How do you grip a surface where acids, bases and greasy side chains lie side by side? A charge that suits one neighbor can repel the next, and burying a polar group costs it its water. That was the problem posed by this site on a response regulator from Cupriavidus.

The target sequence: MAVTTPSIRILVVDDHIESGEALTLYLRTQGVDAQSVDSGDAAIGLIDDWLPDVVILDINMPDRDGFSTAAELRRSKRGSDFVIVALTALDEALVRRHAKEFDGYCRKGTRPSSLLTLLASFVVG

The starting antibody Fv: VH: EVQLQQSGPELVKPGASVKISCKASGYIIPSFRFNWVKQSHGKSLEWIGDIGPFRGETSYNQKFKARATLTVDKSSSTAYMELRSLTSEDSAVYYCVKIRLQSPGRPFYAVWGTGTTVTVSS VL: DIVMTQSPASLAVSLGQRATISCRASKSLLERGDNYLHWYQQKPGQPPKLLIYLADNLESGVPVRFSGSGSGTDFTLNIHPVEEEDVATYYCQHIYDRPWTFGSGTKLEIK

Backbone model:
């Protein structure tokens, strides 16, 4: 991210608290304004108070899964104002087939640098 | 640094349409929506609407909704505004503006385009 | 729609003196500690330039002789001391709810 541009805001949604916090810390070392929440409901509740540019969303979560979370996020007042990236162990083809709400996909367990490469595709320059 | 270059001046007849382009250079992120603003004869400023740079979702000022169409080409980072059924009241300078959507605790960010003068001859 | 009422329409001020421009919103612009009101300067032939954001925050590169104050529905732009380069038209704008609306402008001149 260029020094002369505003920091990108990323919300990490992952029910595995340690994984979400580790990714958030990594993103912060890269100059990203990042935070994490541990549920879809927490993400939905946060959006009006802290609008991200990108939501990195775990699909397989208890109670409210990533598909339901993405759908609700898109229905919100600001729902078209951010990118949603699926972070999942699930078959990417299955995710793409069932979720028009997602703009990108990343497999759980890949190196964080691969995620940064995907995220860069949503910016110019 | 983000820069917004708009297409050149337009001279059009009443009843015609005009389509203005706005090309963004530099750093573009999803929350930075393209906005369009009309300025009549160096006076009042009116917000026409906005459009997201990637998903293309629009919001319109109701005053313009019937005659204005906003589009975006994300591959070229170019936004477009088409205004139809022009009258002399549409003679104005039209600006594109990249605006980061406001959120608590976040600084406001806005970059104004160079402006496009539209003259409707009658 | 939120109506922005700006006054005066024009203002003549001697060099070195204070210019005070008022902006009133038909609805409170305050939410969670932020006032969603911006001030712009526009010189002939140029696009508007942001001076003050969120009522009282000075934009980077803007001289400290510009300041904003107010809260809720009543806002003020102050220029002190006024300099020759400040000859321009000034606009307030809210970004509280769409449609975003502007004041009608205040033209500043040196007398």
């Amino acid at each position: 991210m260029a020094v002369t541009t505003p920091s990108i805001r990323i919300l990490v949604v992952d029910d595995h608290i340690e994984s979400g916090e580790a990714l958030t810390l990594y993103l912060r070392t890269q100059g990203v304004d990042a935070q994490s929440v541990d549920s879809g409901d927490a993400a939905i509740g946060l959006i009006d108070d802290w609008l991200p540019d990108v939501v990195i969303l775990d699909i397989n979560m208890p109670d409210r899964d990533g598909f339901s979370t993405a759908a609700e996020l898109r229905r919100s007042k600001r729902g078209s104002d951010f990118v949603i990236v699926a972070l999942t162990a699930l078959d990417e083809a299955l995710v793409r087939r069932h979720a028009k709400e997602f703009d990108g996909y990343c497999r759980k367990g890949t190196r964080p640098s691969s995620l940064l490469t995907l995220l860069a595709s949503f910016v110019v320059g | 640094e983000v820069q917004l270059q708009q297409s050149g001046p337009e001279l059009v007849k009443p009843g015609a349409s005009v389509k203005i382009s706005c090309k963004a250079s530099g750093y573009i992120i999803p929350s930075f929506r393209f906005n369009w603003v009309k300025q009549s004869h160096g006076k009042s400023l009116e917000w026409i609407g906005d459009i997201g740079p990637f998903r293309g979702e629009t919001s319109y000022n109701q005053k313009f909704k019937a005659r204005a169409t906003l589009t975006v080409d994300k591959s070229s980072s170019t936004a477009y505004m088409e205004l139809r059924s022009l009258t002399s009241e549409d003679s104005a300078v039209y600006y594109c503006v990249k605006i980061r959507l406001q959120s608590p605790g976040r600084p406001f960010y806005a970059v104004w385009g160079t402006g496009t003068t539209v003259t409707v001859s009658s | 729609d939120i109506v922005m009422t700006q006054s005066p329409a024009s203002l003549a001020v001697s060099l070195g003196q204070r210019a005070t421009i008022s902006c009133r919103a038909s609805k409170s612009l305050l939410e969670r500690g932020d006032n969603y009101l911006h001030w712009y300067q526009q010189k002939p032939g140029q696009p508007p330039k942001l001076l003050i954001y969120l009522a009282d925050n000075l934009e980077s590169g803007v001289p400290v002789r510009f300041s904003g104050s107010g809260s809720g529905t009543d806002f003020t732009l102050n220029i002190h001391p006024v300099e020759e380069e400040d000859v321009a038209t000034y606009y307030c704008q809210h970004i509280y709810d769409r449609p975003w609306t502007f004041g009608s402008g205040t033209k500043l001149e040196i007398k």

Antibody residues are marked HC or LC, for heavy or light chain, and numbered sequentially along each; unmarked residues are the target's. Every effect here came from computationally assessing a predicted structure, and nothing was measured.

We begin with a mutant that changed HC S to Q at position 31, R to K at 55 and E to D at 57. It ranked far worse than the start and was dropped. HC S31 had hydrogen-bonded to D53, HC R55 had paired with D103, and HC E57 had rested against S80. The substitutions looked conservative, but each altered reach, and no reliable complex emerged.

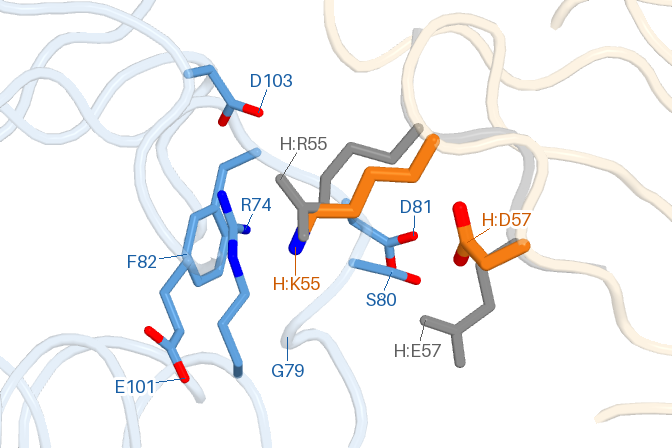
HC R to K at 55 and E to D at 57, overlaid on the earlier pose near R74, S80 and D103, with old side chains gray, new ones orange and target residues blue. In every panel, a dashed line is a polar contact in that particular model; only those that persist from model to model count as bonds in the text.

The second mutant changed HC P to L at position 30, Q to G at 102 and P to R at 104. Predicted binding improved, making it the current lead. HC P30 had touched V83, whereas leucine met F122, a suitably hydrophobic partner. The other two new residues made little contact. HC R100 gained a hydrogen bond to the S7 backbone, although HC S31 lost its bond to D53.

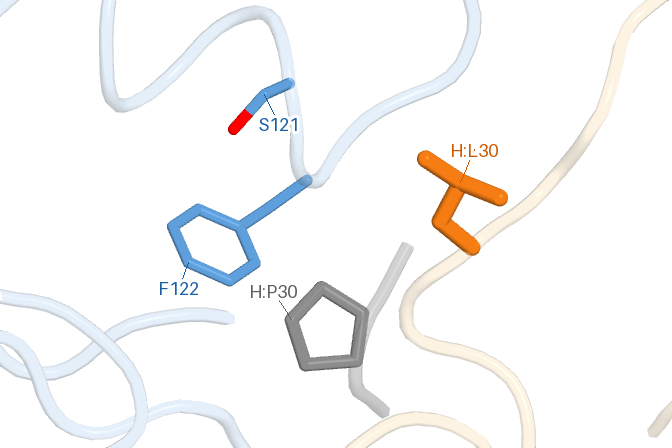
HC P to L at 30 beside S121 and F122, with the old binder overlaid on the new pose.

Next came HC F to N at position 54, with LC E to Y at 31 and D to R at 34. This ranked better and became the current lead. HC N54 traded packing on V83, D103 and F122 for a hydrogen bond to D103. LC Y31 gave up salt bridges with K77 and R78, but hydrogen-bonded to D48 and lay against K77. LC R34 took over pairing with D49 from LC R32. Replacing two acids near D48 and D49 plausibly helped.

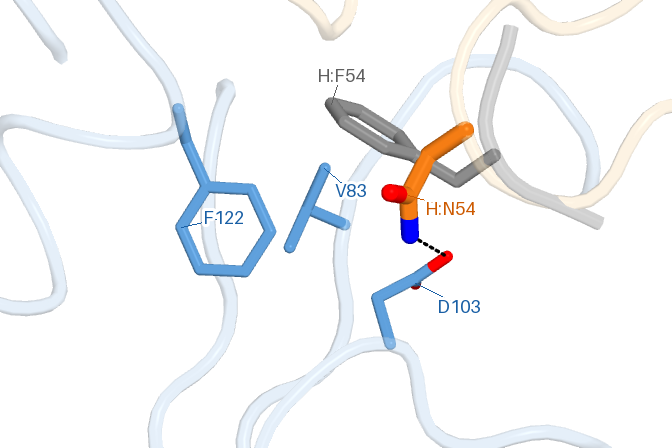
HC F to N at 54, among V83, D103 and F122.

Changing HC I to W at position 28, L to V at 30, R to A at 55 and R to N at 104 reduced predicted binding, so the current lead stayed. The pose shifted, and backbone hydrogen bonds from HC positions 28 and 30 to the F122–V124 stretch disappeared. Also lost were the salt bridges from HC R55 to D103 and from HC R104, by now well engaged, to D49. Neutral replacements could not supply that charge pairing.

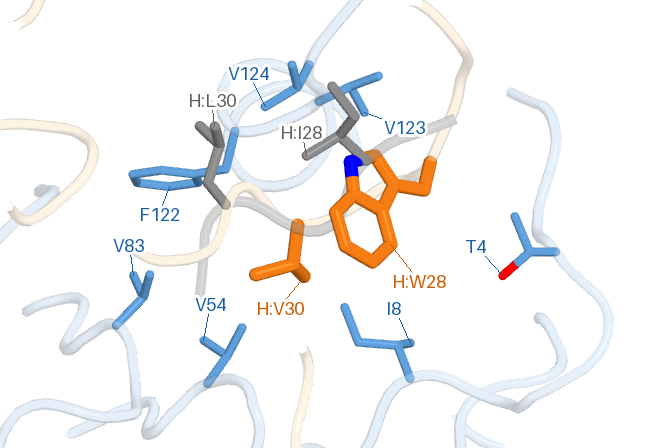
HC I to W at 28 and L to V at 30, near F122, V123 and V124.

The fifth mutant, HC Y to L at position 27, R to Y at 33 and G to R at 105, was expected to be a much weaker binder and was discarded. HC Y27 had covered T5, P6 and V123, and HC R33 had bonded to the S80 backbone. Arginine at HC position 105 may have been repelled by R9, but the new pose was too uncertain to tell.

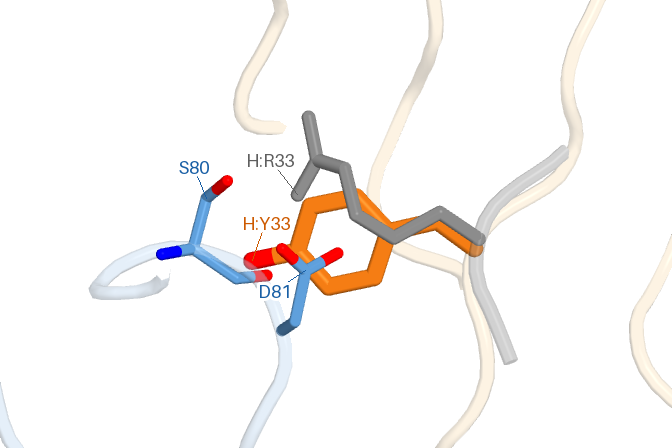
HC R to Y at 33, overlaid on the earlier pose beside S80 and D81.

With HC G to P at position 26 and R to Y at 106, predicted binding fell sharply, and neither was kept. HC G26 had no lasting contact, but HC R106, despite its neighbor R9, had paired with D53 and bonded to the L51 backbone. Tyrosine lacked that charge, and proline may have strained its loop. No dependable pose resulted.

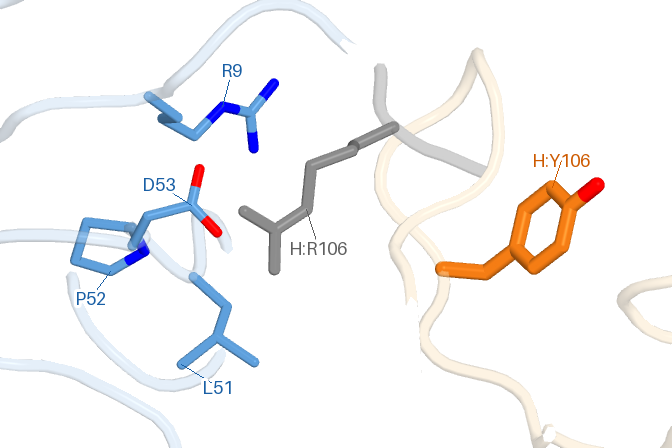
HC R to Y at 106, overlaid on the earlier pose near R9, L51 and D53.

Another mutant combined HC N to Y at position 54, R to Y at 100 and R to K at 106 with LC D to Y at 97. It ranked far worse and was set aside, its placement unresolved. Both arginines had paired with D53, HC N54 had bonded to D103, and LC D97 had paired with K77. Lysine kept the charge but lacked arginine's broad hydrogen-bonding head, though any of these substitutions could have been responsible.

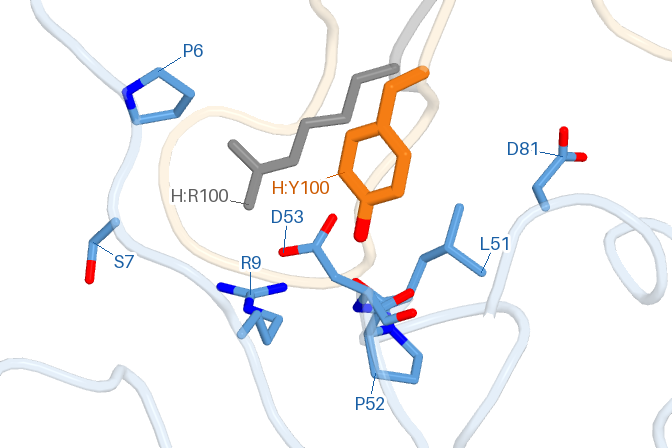
HC R to Y at 100, overlaid on the earlier pose near P6, S7 and D53.

Then came HC I to N at position 28, L to P at 101 and R to G at 104. The mutant ranked worse and went no further. Glycine gave up the D49 salt bridge and the packing on W50, proline lost touch with L51, and asparagine kept the backbone bond to V124 but not V123. LC R32 regained D49, apparently without making up the difference.

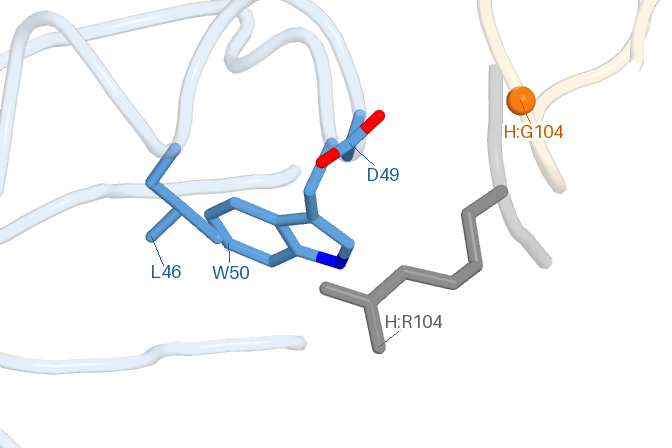
HC R to G at 104, beside L46, D49 and W50.

The ninth mutant changed HC S to I at position 31, I to F at 99 and L to P at 101, plus LC R to A at 32. It was expected to be a stronger binder and became the current lead. HC I31 exchanged serine's hydrogen bond to D53 for hydrophobic contact with I8, V83 and F122, a plausible source of the gain. HC F99 stayed off the target, and LC A32 lost a bond to the G45 backbone. HC P101 this time retained L51, R78 and D81, so proline could be accommodated there.

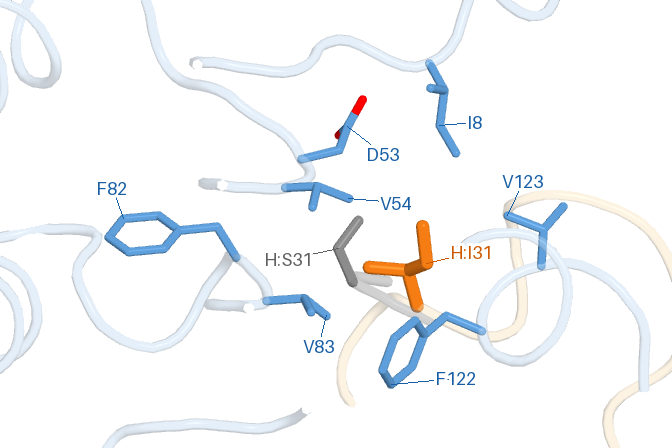
HC S to I at 31, among I8, D53, V83 and F122.

Predicted binding was greatly reduced by HC P to N at position 101 together with LC S to T at 60, I to G at 95 and Y to E at 96. The current lead stood. LC S60 had only grazed T4, but LC I95 and LC Y96 had made backbone hydrogen bonds to the K77–R78 segment. Glycine may have loosened that loop, and asparagine offered L51 less nonpolar surface, but the modelled complex was unreliable.

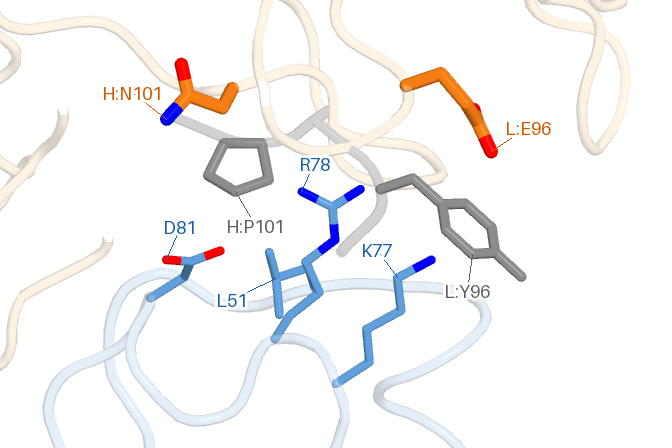
HC P to N at 101 and LC Y to E at 96, near L51, K77, R78 and D81.

HC Y to R at position 109, with LC Y to I at 31 and Y to L at 96, ranked far worse and was not retained. HC Y109 had no persistent contact, but both LC tyrosines had lain against K77. Their replacements lacked flat rings, and isoleucine had no hydroxyl for D48. No trustworthy pose was found.

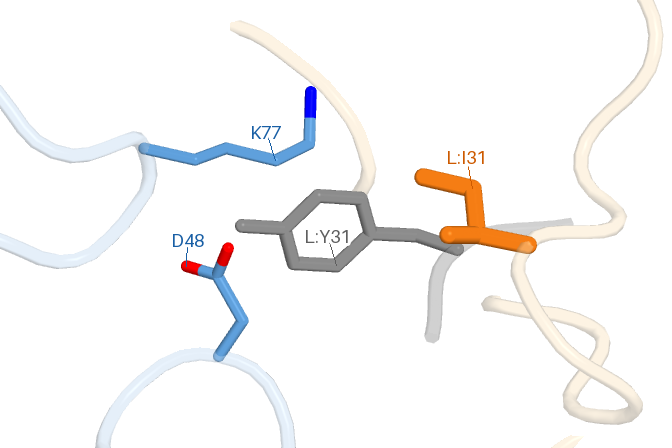
LC Y to I at 31, overlaid on the earlier pose beside D48 and K77.

The twelfth mutant changed HC G to N at position 26, R to Y at 100, P to L at 101 and S to G at 103. Expected to be a far weaker binder, it too was dropped, without a credible pose. Leucine at HC position 101 had served in earlier leads. Likelier causes were the loss of HC R100, which held D53 and S7, and of the HC S103 hydroxyl, which linked R9 and the L51 backbone.

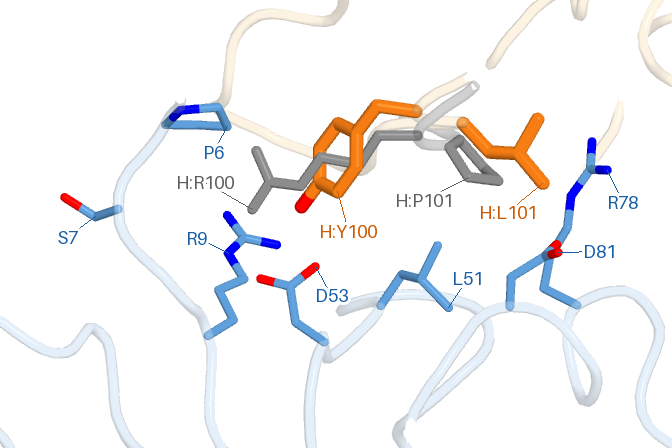
HC R to Y at 100 and P to L at 101, near S7, L51, D53 and R78.

Pairing HC F to L at position 32 with LC Y to E at 36 improved predicted binding, and this mutant became the current lead. HC position 32 went from brushing D53 to no stable contact. LC Y36 had simply leaned on R78, whereas glutamate formed a salt bridge with it, and LC Y31 now touched R78 too. Charge matching was the likeliest explanation, although neither substitution was tried alone.

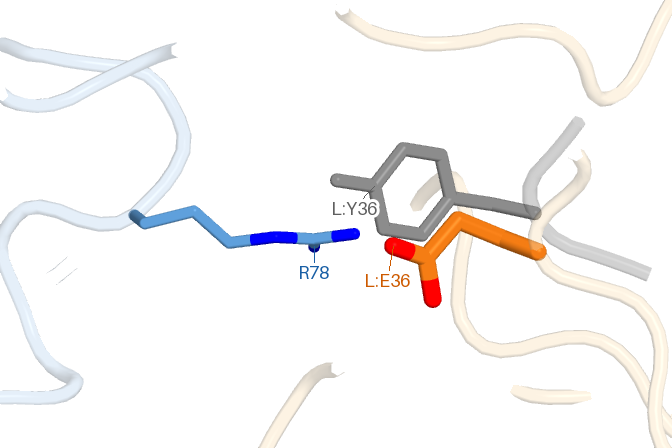
LC Y to E at 36, beside R78.

A mutant with HC I to V at position 28 and P to K at 101, plus LC Y to K at 31, ranked far worse and was discarded. HC I28 had been only lightly engaged, but the other two residues had both touched R78, and LC Y31 also K77. Lysines there may have been repelled, though no firm pose was available to show it.

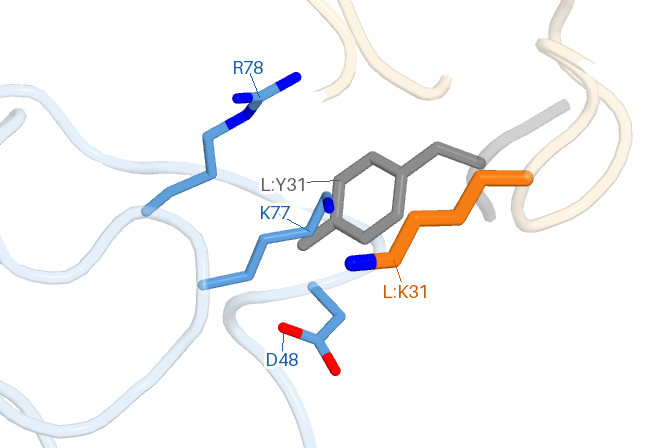
LC Y to K at 31, overlaid on the earlier pose near D48, K77 and R78.

The best design was therefore the thirteenth mutant, which also carried the substitutions of the second, third and ninth. It ranked far better than the start, with a confidently predicted interface.

Its sequence: VH: EVQLQQSGPELVKPGASVKISCKASGYIILILRFNWVKQSHGKSLEWIGDIGPNRGETSYNQKFKARATLTVDKSSSTAYMELRSLTSEDSAVYYCVKFRPGSRGRPFYAVWGTGTTVTVSS VL: DIVMTQSPASLAVSLGQRATISCRASKSLLYAGRNELHWYQQKPGQPPKLLIYLADNLESGVPVRFSGSGSGTDFTLNIHPVEEEDVATYYCQHIYDRPWTFGSGTKLEIK

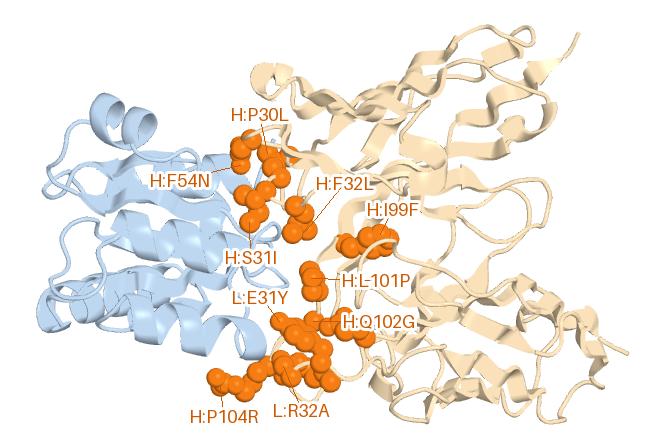
The whole final complex, with the target pale blue, the binder pale orange and side chains differing from the start as orange spheres.

So what did this target want? The predictions favored hydrophobic side chains at HC L30 and HC I31, against F122 and its neighbors, with the backbone hydrogen-bonded alongside. They favored arginines facing the acids: HC R100 and HC R106 at D53, HC R104 and LC R34 at D49, and HC R55 at D103. Around K77 and R78, they favored acids at LC E36 and LC D97 and tyrosines at LC positions 31 and 96. Between these patches sat the small hydroxyl of HC S103 and the nonpolar ring of HC P101.

They disfavored mutants that replaced those arginines, even with lysine, removed those tyrosines, or added positive charge beside R9, K77 or R78. Because substitutions always came in groups, each preference remained an inference about predicted binding.